The nanobody in this study covered a largely helical surface of a phage tail assembly protein, where charged and polar side chains lay beside a hydrophobic patch.

Target sequence: MAKLPDYLKFNHETGHCDITLSRPLKIAGVDVSVLRMREPTVADQEIASDMGGSDAAREIQTFANLCEQAPDDIRRLPLKDYKRLQSAYISFLD

Starting nanobody: QVQLQESGGGLVQPGGSLRLSCAASGTSFGSFLLGWYRQAPGKERELVASIFSDGDEFYAESVEGRFTISRDNVKNTLYLQMNSLKPEDTAMYYCRDITTSSWGQGTQVTVSS

Co-folded model of the target and the binder:
């Protein structure tokens, strides 16, 4: 039986994953400790495949869209928290 | 469109090793996320290993510590090194360019004494 990391909580009724950050991210003057990622759809994959730019830029934009955040806010995450977003994304594909 | 071709499957005894390869042709891999899936008879296809373009690797708990995913951007090839194989690892293994949802045809791995 696969165990989810403690920082991920899935809500099957809403289709979102709540991702607890290791430390707050300040967005528009407010400390945000939890980001909510919606489930990627086929349309999201189509948009990602059609994007220009580097792989890193496409990934950041994809996470920004799924979390309804600005890409620059995603870019300011500590790498350990960015990996939490990657883990959430992977968990939707299981 | 990218075309994916897996190779390296076969019959191996428990405790053995295999290295799977997935070559992309037509174009290079077109996504920031690549992965290996497997499907055992009568079961749903499951993601066993994935790798982001920055090199971050993720593994299913059932293969953690035994399987290693890697990519070679020069050869445009994705790899899965499978060590300490168990009968439960018997499955058809598929390479996937996850962002573009492109699949390979699969390569069979059979672990049997």
């Amino acid at each position: 039986m696969a165990k989810l990391p403690d920082y991920l909580k899935f809500n099957h009724e809403t289709g979102h994953c709540d991702i607890t950050l290791s430390r707050p991210l300040k967005i528009a003057g407010v400390d945000v400790s939890v980001l909510r990622m919606r489930e990627p759809t086929v349309a999201d994959q189509e948009i990602a495949s059609d994007m220009g730019g580097s792989d890193a830029a496409r990934e950041i934009q994809t996470f920004a869209n799924l979390c309804e955040q600005a890409p620059d806010d995603i870019r300011r995450l500590p790498l350990k928290d960015y990996k939490r977003l990657q883990s959430a994304y992977i968990s939707f594909l299981d | 469109q990218v075309q994916l071709q897996e190779s390296g499957g076969g019959l191996v005894q428990p405790g053995g090793s295999l290295r799977l390869s997935c070559a992309a042709s037509g174009t290079s891999f077109g996504s920031f996320l690549l992965g290996w899936y497997r499907q055992a008879p009568g079961k749903e296809r499951e993601l066993v290993a994935s790798i982001f373009s920055d090199g971050d690797e993720f593994y299913a708990e059932s293969v953690e510590g035994r399987f290693t995913i890697s990519r070679d951007n020069v050869k445009n090839t994705l790899y899965l090194q499978m060590n300490s194989l168990k009968p439960e690892d018997t499955a058809m293994y598929y390479c996937r360019d996850i962002t573009t949802s492109s699949w390979g045809q699969g390569t069979q791995v059979t672990v049997s004494s």

The target's Tyr89, Ile90 and Leu93 formed the patch, with Asp55, Arg58, Glu59, Lys83 and Gln86 nearby. The binder's CDR1 and CDR2 loops spread across this area, while CDR3 reached Leu93 and the stretch from Gln45 to Ser49. Residues are numbered sequentially along each chain, not by an antibody scheme.

All structures and effects described here are model-based predictions, untested by experiment. Each variant was built from, and compared with, the best design so far, called the parent sequence.

## F52Y and D56V

In CDR2, Phe52 rested against the target's Glu59, Gln86, Tyr89 and Ile90, and Asp56 against Lys83 and Gln86. The predicted verdict on F52Y with D56V was a severely impaired binder. No reliable complex emerged. A buried hydroxyl or the loss of a polar partner for Lys83 could have been responsible.

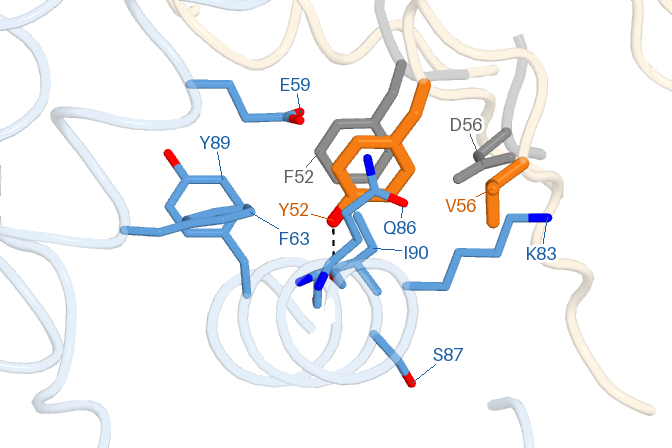
F52Y and D56V near target Glu59, Lys83, Gln86 and Tyr89, with old side chains gray, new ones orange and target residues blue. Dashes in these pictures mark polar contacts in a single prediction; the text follows the consensus of the predictions, so the two can differ.

## S53Y and T100V

Ser53 in CDR2 touched the target's Asp55, and Thr100 in CDR3 touched Ser49. Against the parent sequence, the S53Y and T100V variant lost heavily on predicted affinity. Its placement was uncertain. Tyrosine may have been too bulky for the serine's site, although the valine could also have contributed.

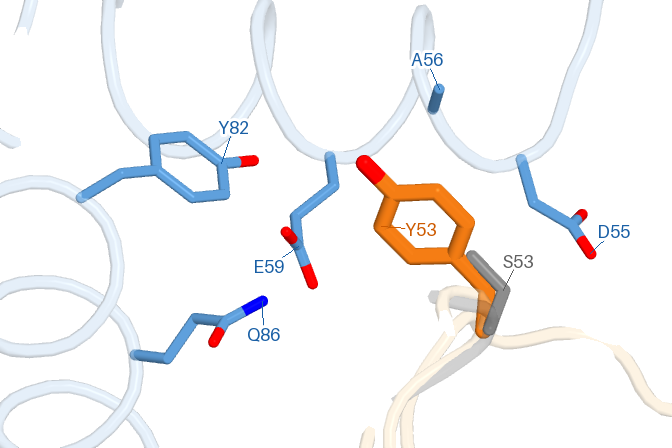
S53Y beside target Asp55, Ala56 and Glu59.

## F32Y and S101D

Phe32 in CDR1 lay against the target's Asp55, Arg58, Glu59, Thr62 and Tyr89, whereas Ser101 in CDR3 only grazed Gln45. Together, F32Y and S101D greatly weakened predicted binding. Without a trustworthy structure, the cost could not be divided between the added hydroxyl and the new negative charge.

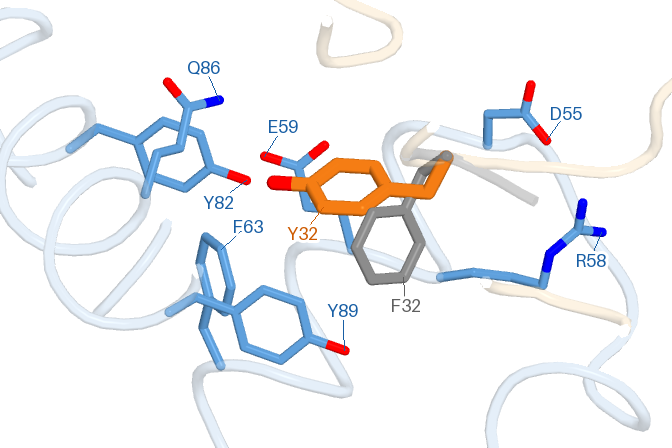
F32Y laid onto the earlier design's pose, near target Asp55, Arg58, Glu59 and Tyr89.

## F52L

F52L alone replaced the ring that met the target's Glu59, Gln86, Tyr89 and Ile90. The model suggested that it severely hindered recognition of the target, and offered no convincing binding mode. Since leucine is also hydrophobic, the site probably needed the size and flat face of phenylalanine.

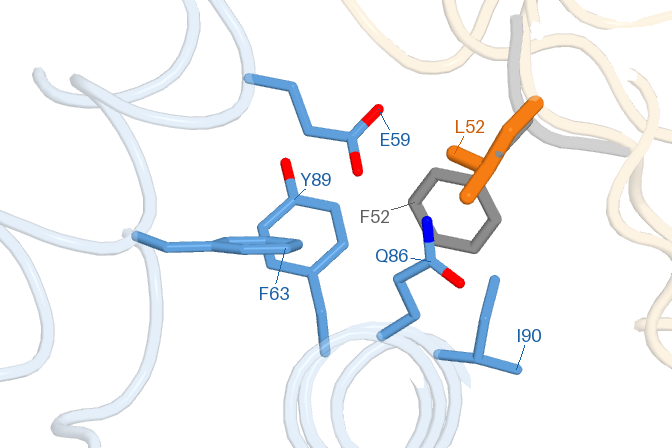
F52L laid onto the earlier design's pose, among target Glu59, Phe63, Gln86, Tyr89 and Ile90.

## S101N

S101N put an amide at the edge of the interface, where serine brushed the target's Gln45. This variant was predicted to bind more strongly and became the parent sequence. Asn101 made the same marginal contact, so the contacts did not explain the gain.

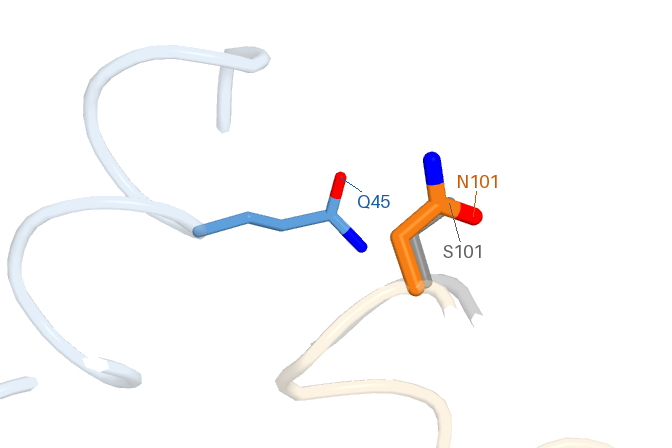
S101N beside target Gln45.

## T99V

Thr99 in CDR3 sat against the target's Ala48, and T99V exchanged its hydroxyl for a methyl group. The computed verdict was a roughly equivalent binder, and threonine was kept. Valine, similar in shape, still met Ala48, suggesting that the hydroxyl mattered little.

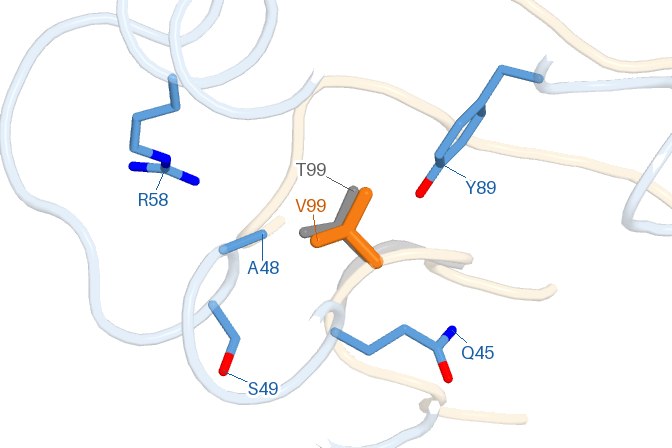
T99V near target Gln45, Ala48 and Ser49.

## S50A and S53D

In CDR2, Ser50 scarcely reached the target's Ile90, while Ser53 contacted Asp55. The variant carrying S50A and S53D fell far behind the parent sequence on predicted affinity. It could not be positioned reliably. A carboxylate beside the target's Asp55 and Glu59 would plausibly be repelled, but its effect was not separated from that of the alanine.

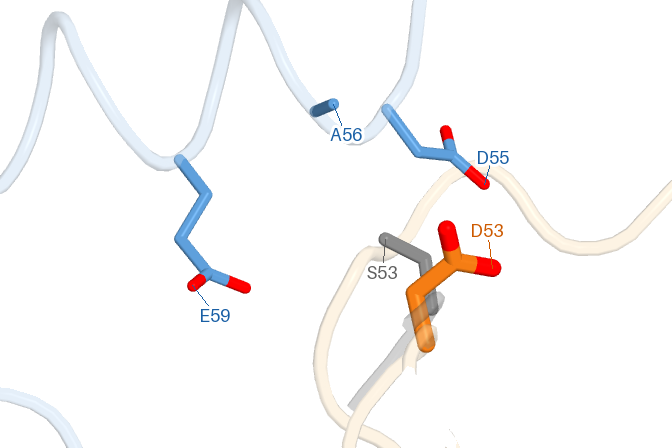
S53D near target Asp55, Ala56 and Glu59.

## S50D and F58M

S50D altered the serine bordering the target's Ile90, and F58M removed a CDR2 ring that spanned Lys83, Gln86, Ser87 and Ile90. The pair sharply weakened modelled binding and left no credible complex. A charge beside a hydrophobic patch is costly to desolvate, and methionine lacks a broad aromatic face; either might account for the loss.

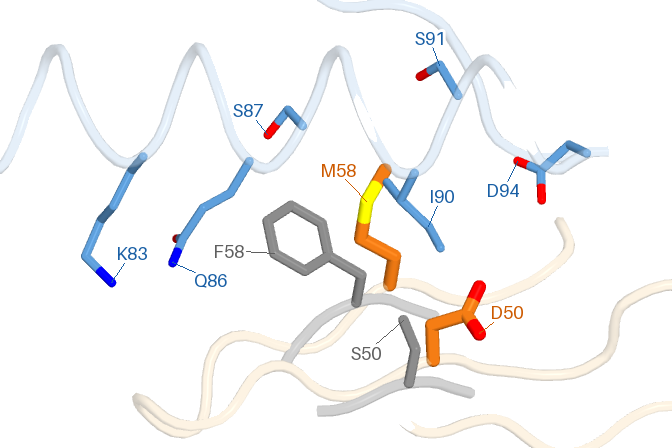
F58M and S50D near target Lys83, Gln86, Ser87, Ile90 and Asp94.

## F32L and D54S

F32L shortened the side chain lying between the target's Asp55 and Tyr89. D54S removed a CDR2 carboxylate that hydrogen-bonded to Gln86 but sat close to the like charge of Glu59. The model suggested that the combination hindered recognition.

The binder shifted. Leu32 touched only Glu59 and Thr62, and Ser54 traded Gln86 for hydrogen bonds to Glu59. The framework's Tyr37 and Leu47 reached the target's Asp94, and Phe52 reached Phe63, but binder contacts with Lys83, Gln45 and Ala48 disappeared. Relieving the repulsion apparently did not make up for what was lost.

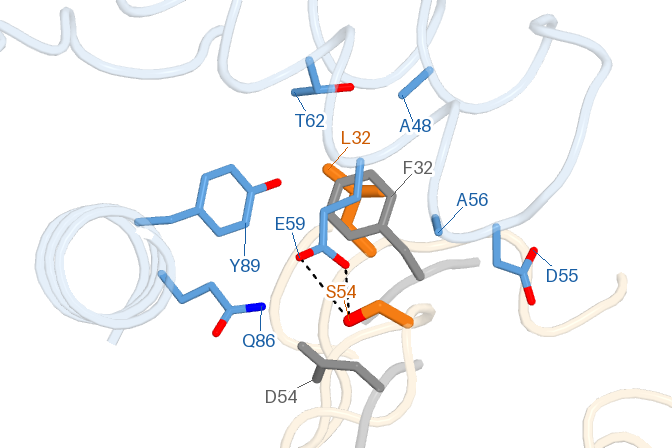
F32L and D54S near target Asp55, Glu59, Thr62, Gln86 and Tyr89.

## D56N and I98L

Asp56 leaned on the target's Lys83 and Gln86. Ile98 in CDR3 touched Leu93 and made a backbone hydrogen bond to Gln45. With D56N and I98L, the nanobody was expected to bind more strongly, and both replacements were carried forward.

Asn56 stayed against Lys83 and gained a hydrogen bond to Gln86, while Leu98 reproduced the isoleucine's contacts. An amide can both donate and accept hydrogen bonds, which may have suited the glutamine, though neither replacement was tried alone.

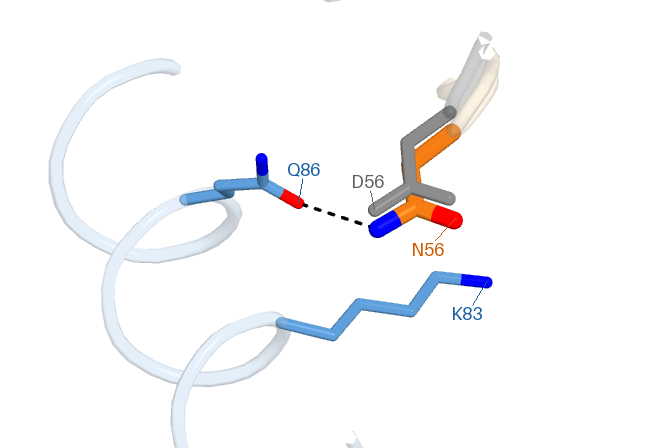
D56N beside target Lys83 and Gln86.

## F32N

F32N placed a small polar residue where phenylalanine had covered the target's Asp55, Arg58, Glu59, Thr62 and Tyr89. The predicted verdict was a greatly impaired binder, with no dependable placement. Despite the charged neighbors, this position seemed to need a nonpolar surface against Tyr89 and the carbon chain of Glu59.

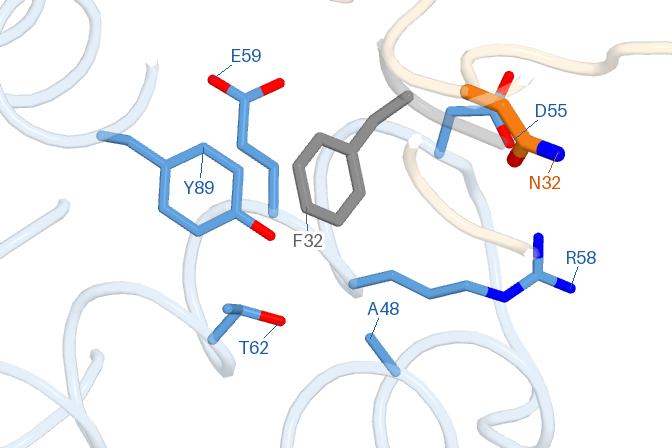
F32N laid onto the earlier design's pose, near target Asp55, Arg58, Glu59, Thr62 and Tyr89.

## F52L and T99K

F52L again removed the ring next to the target's Tyr89 and Ile90, now with T99K at the contact with Ala48. Against the parent sequence, this variant lost badly on computed affinity. No secure complex was found. F52L alone had already been very damaging, so little could be learned about the lysine.

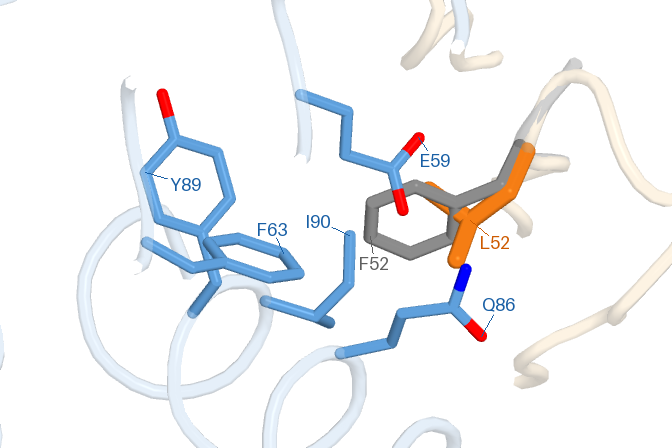
F52L laid onto the earlier design's pose, near target Glu59, Gln86, Tyr89 and Ile90.

## S31Y and F32K

In CDR1, Ser31 lightly touched the target's Asp55 and Arg58, next to the broad contact made by Phe32. S31Y with F32K markedly weakened predicted binding.

Both new residues made backbone hydrogen bonds to Asp55, and Tyr31 also rested on it. Elsewhere, the binder's Ser50 settled against Ile90, Ser53 bonded to Glu59, and the Thr99 backbone bonded to Ser49. Lys32, however, formed no salt bridge and gave up the ring's packing, including that on Tyr89. The added hydrogen bonds were probably poor compensation.

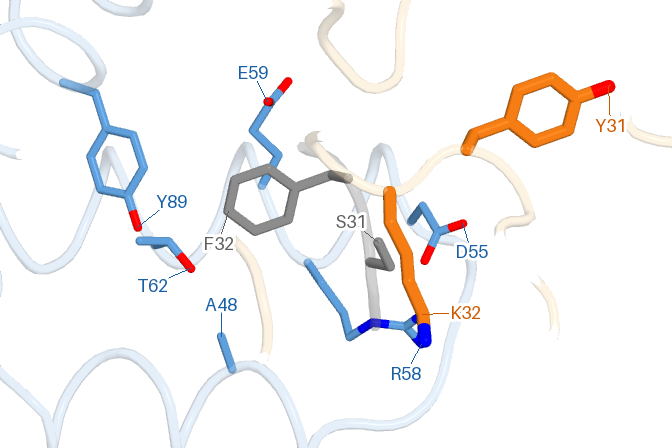
F32K and S31Y near target Asp55, Arg58, Glu59 and Tyr89.

## G30S and S53G

Gly30 in CDR1 skimmed the target's Asp55 and Arg58, and Ser53 sat on Asp55. The model suggested that G30S with S53G hindered recognition. Ser30 made a backbone hydrogen bond to Arg58, but Gly53 lost Asp55 and only brushed Glu59. Glycine may have left a gap or loosened CDR2, although the two effects were not isolated.

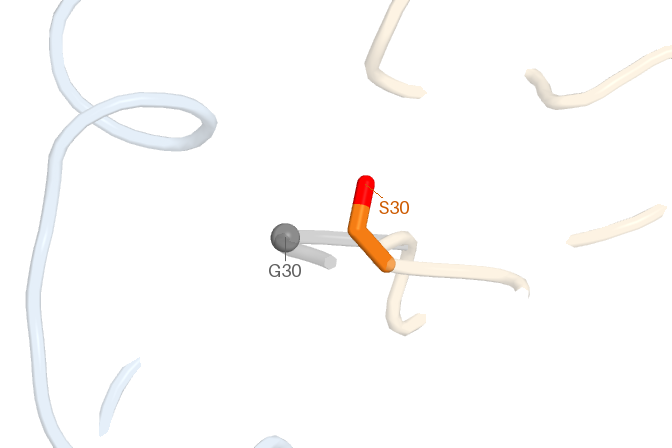
G30S with the old binder laid onto the new pose, where no target residue is close enough to be drawn.

## G30N and F32M

G30N changed the glycine at the fringe of the target's Asp55 and Arg58, and F32M replaced the ring that extended from those residues to Tyr89. The variant was predicted to bind more strongly and became the parent sequence.

Asn30 remained peripheral, while Met32 kept contact with Glu59 and Tyr89. The binder's Tyr37 moved its hydrogen bond from the target's Leu93 backbone to Asp94, Arg96 in CDR3 bonded to that backbone, and Leu98 lost its bond to Gln45. Flexible, nonpolar methionine may have preserved the Tyr89 contact that leucine and lysine had lost while letting the binder resettle. A contribution from Asn30 could not be excluded.

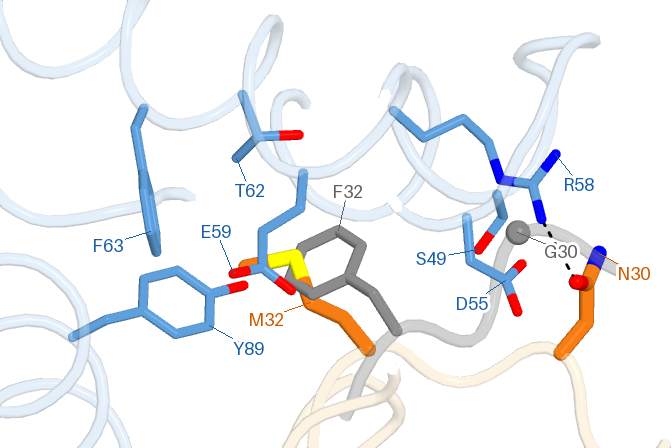
F32M and G30N near target Asp55, Arg58, Glu59 and Tyr89.

## L33I and D54V

Leu33 in CDR1 lay on the target's Tyr89 and Ile90, and Asp54 bonded to Gln86 near Glu59. For L33I with D54V, the predicted verdict was a much poorer binder.

Ile33 retained only Ile90. Val54 met Asp55, Ala56 and Glu59 but could not bond to Gln86, and the binder's Asn56 lost Lys83. As in the D54S variant, losing the hold on Gln86 and Lys83 may have outweighed removing a repulsion, here compounded by less coverage of Tyr89.

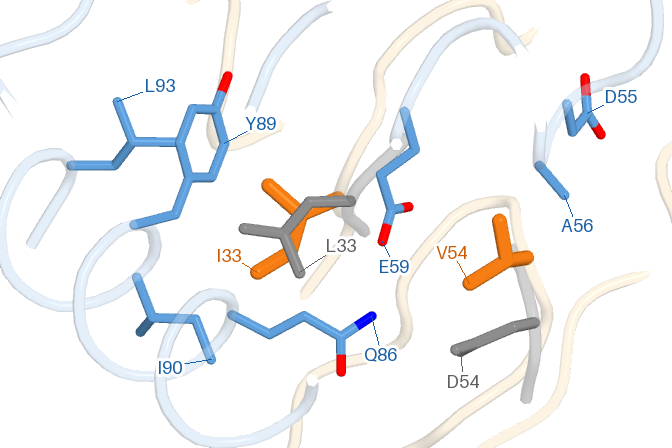
D54V and L33I near target Asp55, Glu59, Gln86, Tyr89 and Ile90.

## What the target asked of a binder

The best design combined G30N, F32M, D56N, I98L and S101N. It had a confidently modelled interface and was predicted to bind far better than the starting nanobody.

Final sequence: QVQLQESGGGLVQPGGSLRLSCAASGTSFNSMLLGWYRQAPGKERELVASIFSDGNEFYAESVEGRFTISRDNVKNTLYLQMNSLKPEDTAMYYCRDLTTNSWGQGTQVTVSS

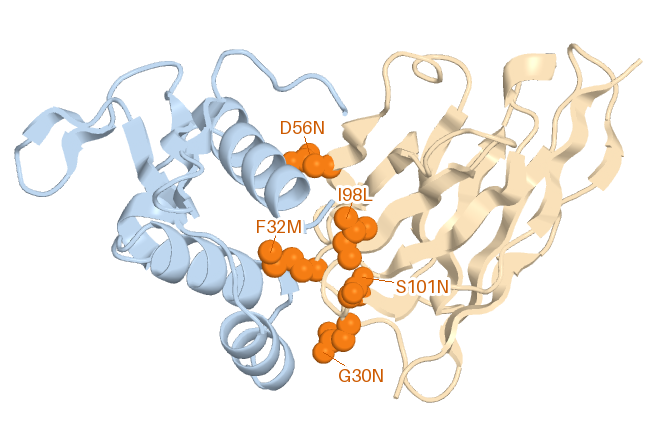
The whole final complex, with the target pale blue, the binder pale orange and side chains that differ from the start as orange spheres.

The predictions favored nonpolar coverage of the target's Tyr89 and Ile90, supplied by the binder's Met32, Leu33, Phe52 and Phe58, with Leu98 on Leu93. Single replacements gave the clearest evidence: position 52 preferred phenylalanine to leucine, and position 32 did not tolerate asparagine. Methionine or phenylalanine served at 32, each reaching Tyr89.

Around this core, the predictions favored a small, neutral serine at binder position 53, Asp54 and Asn56 bonded to the target's Gln86, and asparagine at 101 for reasons that remained unclear. The binder's Tyr37, Leu47 and Arg96 held the target's Leu93 and Asp94 end, and position 99 accepted threonine or valine.

Replacements to avoid, on these predictions, were those that gave up the rings at 52 or 58, made 32 polar, put bulk or negative charge at 53, or removed Asp54 merely because it lay near Glu59. Most of these cautions came from paired replacements and were correspondingly less certain.